# Tuning a helical minibinder against a Streptomyces RICIN domain

The starting design is a 90-residue minibinder that lays two helices against a RICIN domain-containing protein from Streptomyces, at a site made mostly of loops.

Target sequence: MSDTSDADTKTSSDKVVADSKDGTVAGRTLTGLQSGKCLSGGSAGALLTIRTCDGAADQRWDFRPDGTARSLGLCMDLVGASKDNGTAIRVAACTGAAAQQFHLNATEDLVAQYAAKCVDVYDRRSADGTRAVLWPCTGAANQTWTRQ

Starting binder: LIGNLNPDEQQVQEKLYRLARQIREAQQRQQQGGDDDDDDHHRRRLTREDIRQRRAVALHILRKNPRFYRKLRRNARMVRYFRERFGFSL

Predicted structure:
Amino acid sequence: MSDTSDADTKTSSDKVVADSKDGTVAGRTLTGLQSGKCLSGGSAGALLTIRTCDGAADQRWDFRPDGTARSLGLCMDLVGASKDNGTAIRVAACTGAAAQQFHLNATEDLVAQYAAKCVDVYDRRSADGTRAVLWPCTGAANQTWTRQ
Amino acid sequence: LIGNLNPDEQQVQEKLYRLARQIREAQQRQQQGGDDDDDDHHRRRLTREDIRQRRAVALHILRKNPRFYRKLRRNARMVRYFRERFGFSL
């Protein structure tokens, strides 16, 4: 799925190719089914957590045709390119690395392809600040993410 | 299993079977009693909550996949199977 940067119908000059120009941040929220809270990034290096959905830009995720999931232009990233259970997940500068390949599938699993594992809210907790970690895909509610 | 499923629908079916298995395992753990002593946080009060949440995920997935749901509803054996595990009417 591409962002269709140069659409064939350009009635206005260049609005079609822009992500969000009028103060609207690109992407949608990822709401955890168990917690009802939003997957949240931050500045570069920030570890992903869940937090009450508040409309902040670091809670918006843009799934790009290149297989990356981006928030504020930063990529969802497996720390240390690790495939281990419990691996921390962060936002980082986009590098093209396999450890930044994430997709949301038809059953709302958020899958890290490199590890064949899922983004999991630690220990099934729902408190703000709870970490998201890499974990075997279980299909449970703490690994189910609705794009809104 | 339901035939003539596209890849997305096949994934829905596979996840529903996984959730159903997890519910049955949780129910069996619950039936074996409350004297479990060596696997404490896998056996804590979450068994009822785990079941409830898995049923909620199953319903949520069905709502998000209406083409699959229509195919499921035409298969009485599968409707009975999932009704028995998830507890909701299909």
């Amino acid at each position: 799925m591409s962002d269709t940067s140069d659409a064939d119908t350009k009635t206005s000059s260049d609005k079609v190719v822009a992500d969000s120009k009028d103060g609207t941040v690109a992407g949608r929220t990822l709401t955890g089914l168990q917690s009802g809270k939003c997957l949240s990034g931050g500045s570069a290096g920030a570890l992903l957590t869940i937090r009450t959905c508040d409309g902040a830009a670091d809670q918006r995720w843009d799934f790009r045709p290149d297989g990356t999931a981006r928030s504020l232009g930063l990529c969802m990233d497996l720390v240390g390119a690790s495939k281990d259970n419990g691996t921390a997940i962060r936002v980082a500068a986009c590098t093209g690395a396999a450890a930044q390949q994430f997709h949301l599938n038809a059953t709302e699993d958020l899958v890290a392809q490199y590890a064949a594992k899922c983004v999991d809210v630690y220990d099934r907790r729902s408190a703000d600040g709870t970490r998201a970690v890499l974990w075997p895909c279980t299909g449970a509610a703490n690994q189910t993410w609705t794009r809104q | 299993l339901i035939g003539n499923l596209n890849p997305d629908e096949q994934q829905v079916q596979e996840k529903l079977y996984r959730l159903a298995r997890q519910i049955r395992e949780a129910q069996q753990r619950q039936q074996q009693g409350g004297d479990d002593d060596d696997d404490d946080h896998h056996r804590r009060r979450l068994t009822r909550e785990d079941i409830r949440q898995r049923r909620a995920v199953a319903l949520h997935i069905l709502r998000k996949n209406p083409r699959f749901y229509r195919k499921l509803r035409r298969n009485a054996r599968m409707v009975r199977y999932f009704r028995e595990r998830f507890g909701f009417s299909l």

On the binder's first helix, Asp8, Gln11 and Val12 rest against the target's Asn105, Ala106 and Thr107. Binder Lys15 forms a salt bridge with target Asp109, and binder Gln22 hydrogen-bonds to the backbone of target Thr138.

On the second helix, Gln53, Arg54 and Val57 meet the target's Gln34, Ala140 and Ala141, with Arg54 near the like charge of target Arg124. Binder His60 lies against target Leu33 and hydrogen-bonds to target Glu108 and Thr146.

All structures and binding changes here are computed, not measured. Each variant makes two mutations in the binder and is compared with the best design so far.

## 1. Lys15 to Arg, Arg18 to Lys

This exchange is predicted to decrease affinity sharply, and the variant has no reliable placement on the target. Binder Lys15 had touched target Thr107 and Gly139, hydrogen-bonded to the Thr107 backbone and paired with Asp109, while binder Arg18 had no lasting contact. Arginine keeps the charge, but its broad, flat tip may not fit where lysine's small amine does.

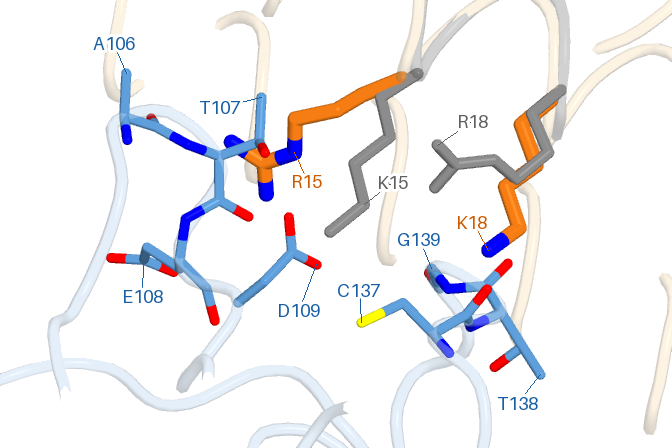
Lys15 to Arg and Arg18 to Lys, laid onto the earlier pose near target Thr107, Asp109 and Gly139, with old side chains gray, new ones orange and target residues blue. Throughout, dashed lines are the polar contacts of just the one model drawn; the text goes by what most predictions agree on, which may be fewer bonds.

## 2. Arg45 to Phe, Phe86 to Leu

Our calculations indicate that this pair favors complex formation, making it the best design so far. Neither position, one in a loop and one in the fourth helix, holds a contact with the target before or after. Elsewhere, binder Lys64 gains a salt bridge with target Glu108. The benefit may be indirect, and neither mutation can be credited alone.

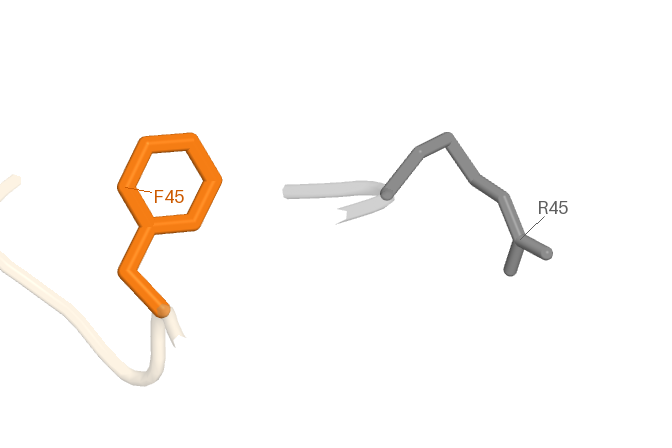
Arg45 to Phe, with the old binder laid onto the new pose and no target residue close enough to draw.

## 3. Asp8 to Tyr, Gln11 to Tyr

The predicted verdict is strongly destabilizing for binding, with no dependable bound structure. Binder Asp8 had rested on target Ala106, while binder Gln11 had touched target Asn105 and hydrogen-bonded to the Ala106 backbone. Two aromatic rings a helical turn apart may be too bulky for this stretch.

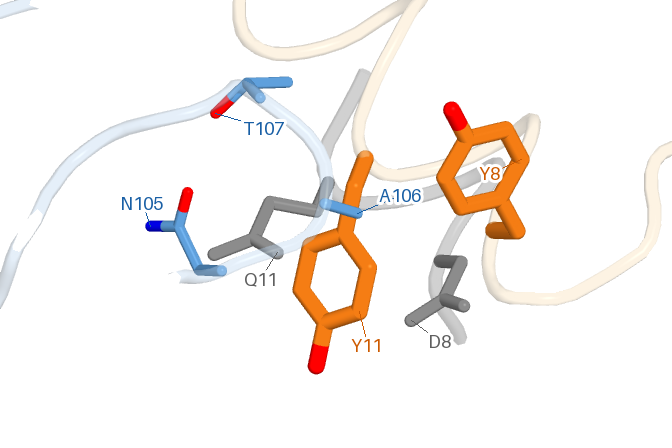
Asp8 to Tyr and Gln11 to Tyr beside target Asn105, Ala106 and Thr107.

## 4. Gln53 to Leu, Asn65 to Ala

These mutations increase predicted affinity and are carried forward in the new best design so far. On the second helix, Gln53 only grazed target Gln34 and Ala141, whereas leucine settles against Gln34, plausibly covering the nonpolar part of its side chain.

In the binder's next loop, alanine gives up Asn65's hydrogen bond to the target's Ala106 backbone. Meanwhile, binder Gln11 gains contact with target Thr107, and binder Lys64 nestles against target Glu108. Closer packing may outweigh the lost bond, though the two mutations cannot be separated.

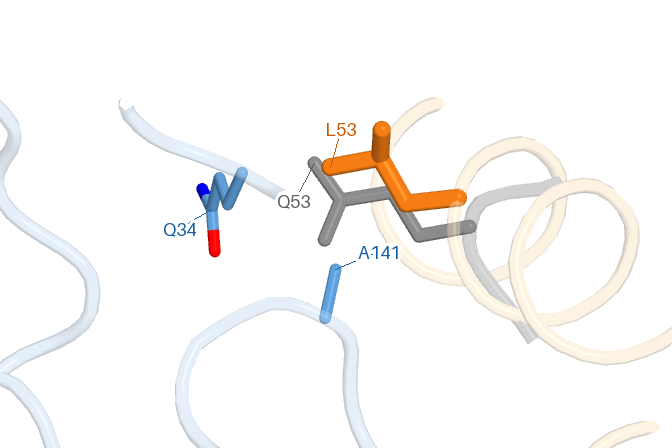
Gln53 to Leu beside target Gln34 and Ala141.

## 5. Val12 to Thr, Arg54 to Asn

This pair is computed to be about neutral for complex formation and is not kept. Threonine loosens Val12's contact with target Thr107, while Asn54 sits more firmly on target Ala140 than arginine did. Binder Gln11 gains hydrogen bonds to target Thr107 and Asp109, and binder Lys15 gains one to target Thr144, but binder His60 loses its bond to target Thr146. The gains and losses may cancel.

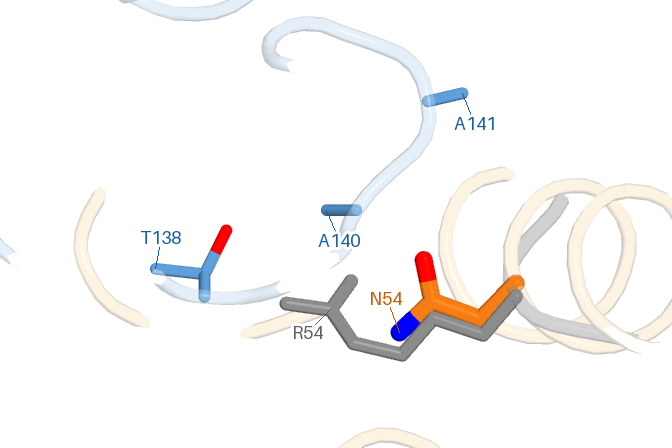
Arg54 to Asn near target Thr138, Ala140 and Ala141.

## 6. His41 to Ser, Arg48 to Pro

The modelled verdict is roughly neutral for binding, so the best design so far stands. Neither the loop position 41 nor position 48 engages the target in either design. Proline often disrupts helices, but may be tolerated here because it falls near the start of the second one.

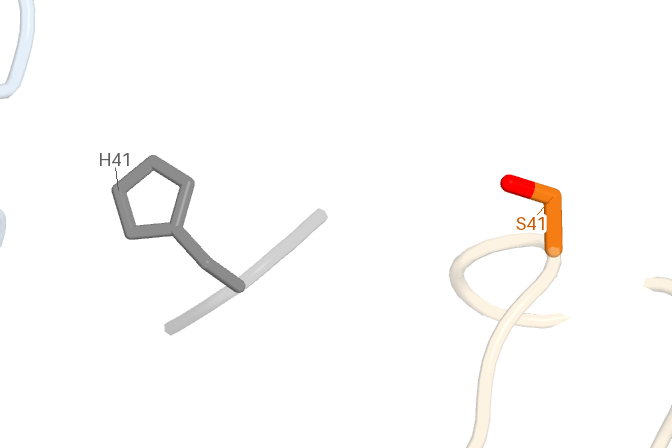
His41 to Ser, with the old binder laid onto the new pose and no target residue within drawing range.

## 7. Arg24 to Glu, Asp38 to Glu

These changes leave predicted affinity about where it was and are set aside. One reverses a charge on the first helix, and the other lengthens an acidic loop residue. Neither position has a lasting target contact, which probably explains the tolerance.

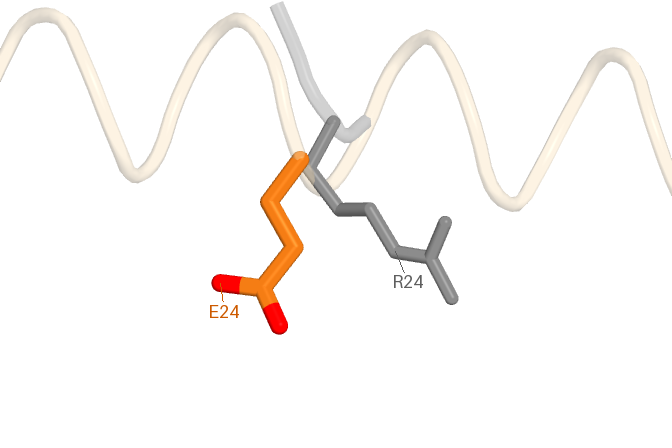
Arg24 to Glu, with no target residue near enough to show.

## 8. Gln22 to Tyr, Lys64 to Arg

Our calculations indicate that this variant disfavors complex formation, and it is dropped. On the second helix, Arg64 keeps both the packing and the salt bridge that lysine had with target Glu108. On the first, Tyr22 loses glutamine's hydrogen bond to the target's Thr138 backbone and offers nothing in return, making it the likelier cause.

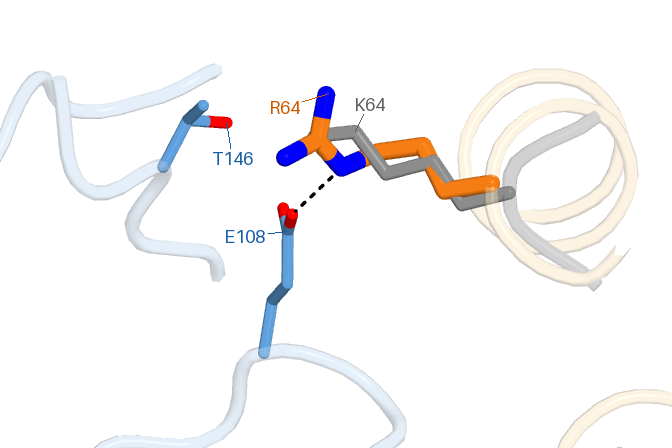
Lys64 to Arg beside target Glu108 and Thr146.

## 9. His41 to Leu, His60 to Asn

This pair is predicted to be heavily destabilizing for binding, leaving the binder's position uncertain. His41 had no regular target contact, but His60 lay against target Leu33 and Glu108 and hydrogen-bonded to Glu108 and Thr146. Asparagine can form hydrogen bonds too, yet it probably lacks the reach and ring surface to do both jobs.

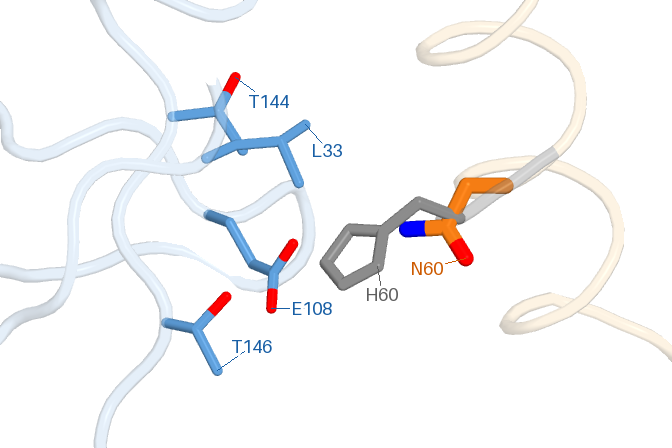
His60 to Asn among target Leu33, Glu108, Thr144 and Thr146.

## 10. Asn4 to Gly, Gly34 to Glu

Expected affinity is essentially unaltered, and neither mutation is retained. Both sit in binder loops and stay out of the interface, so adding flexibility at one and charge at the other seems to matter little.

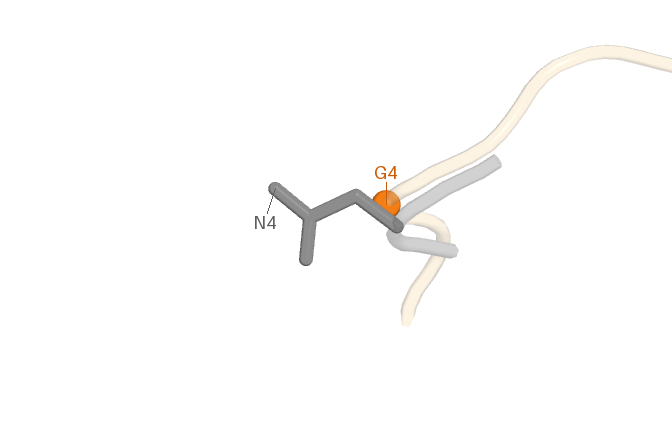
Asn4 to Gly, too far from the target for any of its residues to appear.

## 11. Gln11 to Asp, His42 to Val

By our calculations, this pair strongly disfavors complex formation. Binder Gln11 had touched target Asn105 and Thr107 and hydrogen-bonded to the Ala106 backbone, whereas the shorter, charged aspartate only brushes Thr107. Loop position 42 stays out of contact. Binder Leu19 also leaves target Gly139, and binder Arg54 approaches target Arg124, suggesting a wider shift in how the binder sits.

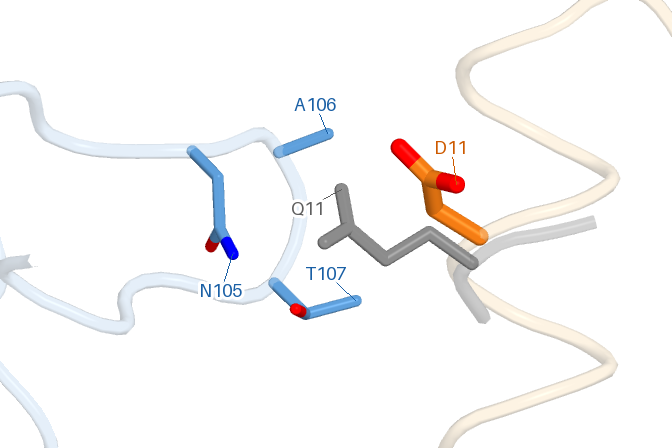
Gln11 to Asp beside target Asn105, Ala106 and Thr107.

## 12. Lys15 to Gln, Leu19 to Phe

The computed verdict is severely destabilizing for binding, and no trustworthy complex emerges. Glutamine cannot reproduce Lys15's salt bridge with target Asp109, and phenylalanine adds bulk where Leu19 lay against target Gly139. Either could be responsible, though together with variant 1 this suggests that position 15 needs both lysine's charge and its shape.

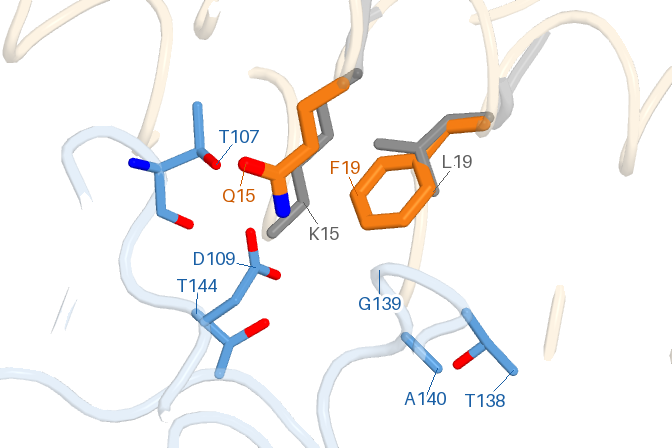
Lys15 to Gln and Leu19 to Phe, laid onto the earlier pose near target Thr107, Asp109 and Gly139.

## 13. Gln11 to Ile, His42 to Ile

These mutations greatly decrease predicted affinity. Ile11 keeps contact with target Thr107 but loses Asn105 and the hydrogen bond to the Ala106 backbone, while position 42 remains uninvolved. Further off, binder Leu19 and Leu53 let go of target Gly139 and Gln34, and binder Arg54 again nears target Arg124. Both helices appear to sit less well, but which mutation causes that is unclear.

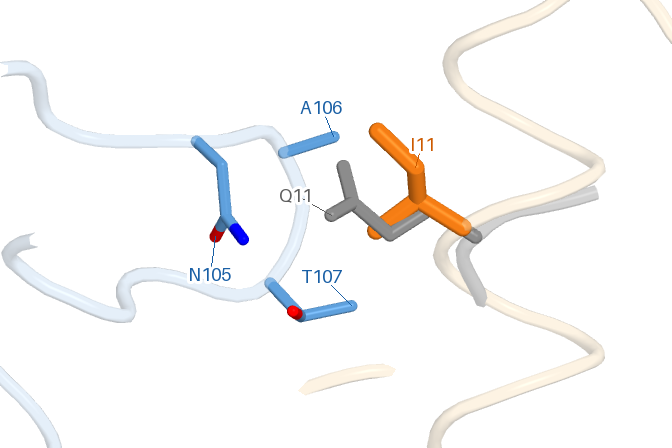
Gln11 to Ile next to target Asn105, Ala106 and Thr107.

## 14. Leu19 to Gly, Asp40 to Glu

Modelling indicates that this variant disfavors complex formation. Loop position 40 makes no lasting contact either way, but Gly19 removes the side chain that covered target Gly139 and may also loosen the first helix. Consistent with that, binder Gln22 loses its bond to the target's Thr138 backbone. A new contact between binder Ile61 and target Glu108 apparently does not compensate.

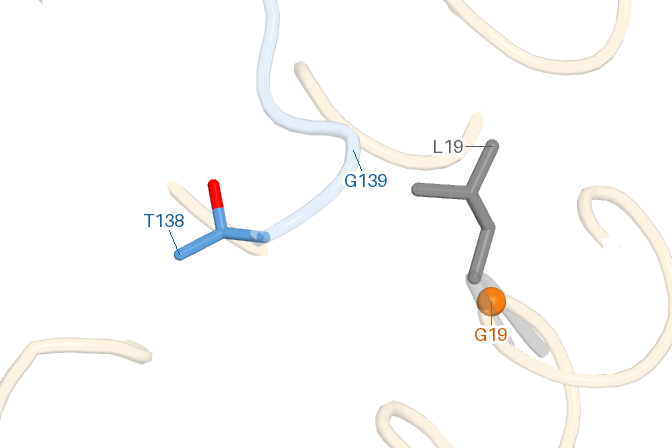
Leu19 to Gly opposite target Thr138 and Gly139.

## 15. Asp8 to Ser, Lys64 to Met

The prediction here is strongly destabilizing for binding. Met64 still lies against target Glu108 but, being uncharged, loses the salt bridge. Ser8 only skims target Ala106, where aspartate made fuller contact. Binder Gln11 also slips off target Thr107, and binder Arg54 draws near target Arg124. The missing charge is a plausible cause, though the smaller residue at 8 may contribute.

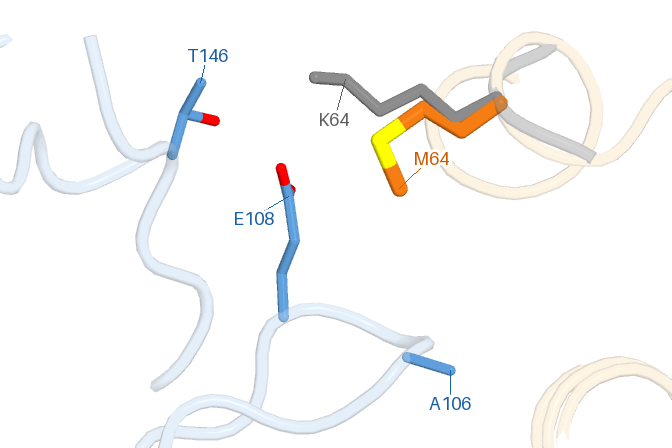
Lys64 to Met near target Ala106, Glu108 and Thr146.

## 16. Gln11 to Ile, Arg18 to Leu

Predicted affinity hardly changes, so the best design so far stays. Ile11 again keeps only target Thr107. Binder Arg18 had grazed target Cys137, Thr138 and Gly139, and leucine grazes just Thr138. Binder Lys15 trades its hydrogen bond to the target's Thr107 backbone for one to that residue's side chain.

Since variant 13 also carries Ile11, losing glutamine's hydrogen bond cannot by itself explain that large drop. Leu18 may compensate here, or Ile42 may have done harm there.

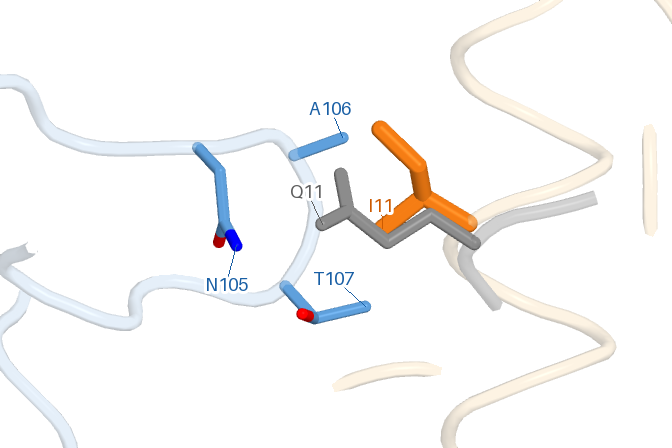
Gln11 to Ile facing target Asn105, Ala106 and Thr107.

## 17. Val12 to Thr, Asp40 to Leu

Our calculations indicate that this pair disfavors complex formation, and it is not adopted. Thr12 again sits loosely on target Thr107, and loop position 40 stays clear. Binder Leu19 loses target Gly139, while binder Arg54 approaches target Arg124. Variant 5 paired Thr12 with an uncharged Asn54 and held level, perhaps by avoiding that repulsion, though an indirect effect of Leu40 is also possible.

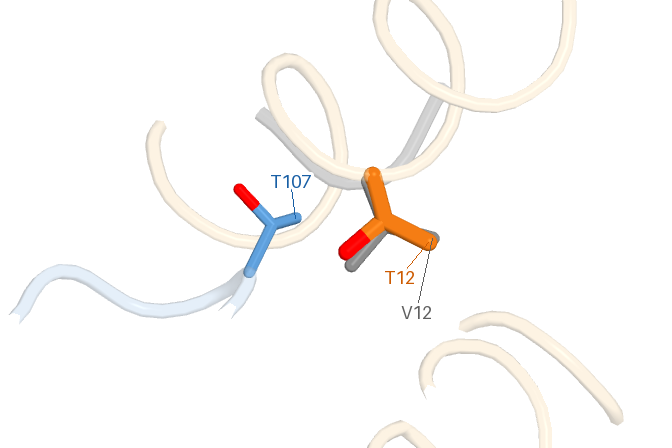
Val12 to Thr against target Thr107.

## 18. Asn6 to Ser, Asp37 to Glu

The predicted verdict is about neutral for binding, and the variant is not kept. Neither loop position engages the target before or after. Binder His41 picks up a contact with target Trp135, with no evident benefit.

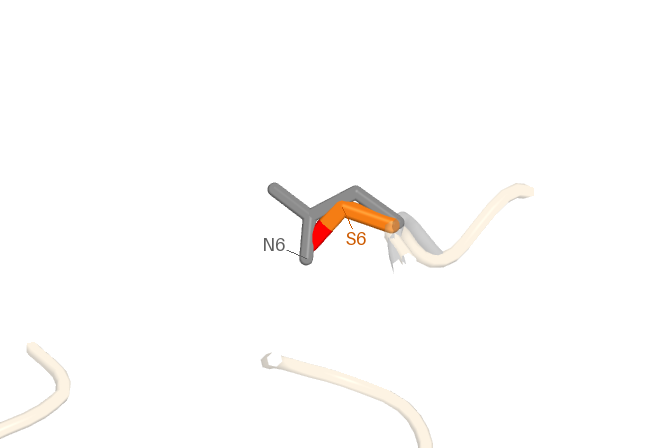
Asn6 to Ser, with no target residue close enough to draw.

## The best design overall

Variant 4 comes out on top, carrying Arg45 to Phe, Phe86 to Leu, Gln53 to Leu and Asn65 to Ala. It is predicted to bind far better than the start, with a confidently modelled interface.

Final binder: LIGNLNPDEQQVQEKLYRLARQIREAQQRQQQGGDDDDDDHHRRFLTREDIRLRRAVALHILRKAPRFYRKLRRNARMVRYFRERLGFSL

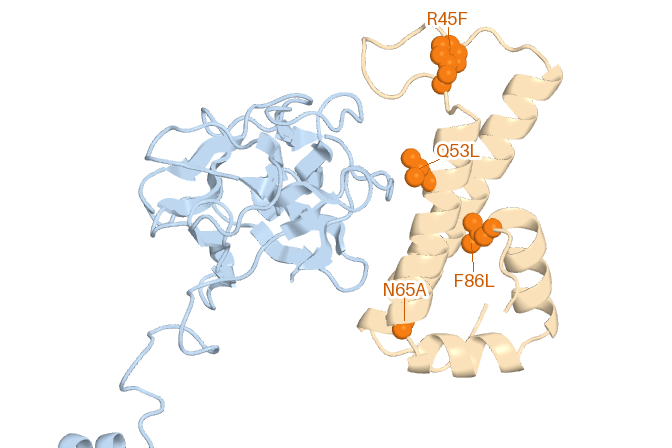
The whole final complex, with the target pale blue, the binder pale orange and side chains that differ from the start as orange spheres.

## What this target wants

On the binder's first helix, the predictions favor lysine at 15, reaching target Asp109 and the Thr107 backbone. Around it they favor moderately sized residues: Asp8, Gln11 and Val12 along target Asn105 to Thr107, a leucine at 19 over target Gly139, and a glutamine at 22 bonding to the target's Thr138 backbone. Isoleucine can serve at 11, depending on the accompanying mutation.

On the second helix, they favor histidine at 60 among target Leu33, Glu108 and Thr146, a positive charge at 64 for target Glu108, and leucine at 53 against target Gln34. The final model also pairs binder Asp50 with target Arg124, and sets nonpolar Val57 against target Leu33 and Ala141 and Ile61 against target Thr107, though those three binder positions were never varied.

The predictions argue against aromatic rings at 8, 11, 19 and 22, aspartate at 11, glycine at 19, replacing Lys15 or His60, and removing the charge at 64. Binder Arg54 drifting toward target Arg124 is a recurring warning sign, whether cause or symptom. Because every mutation came with a partner, these preferences remain inferences.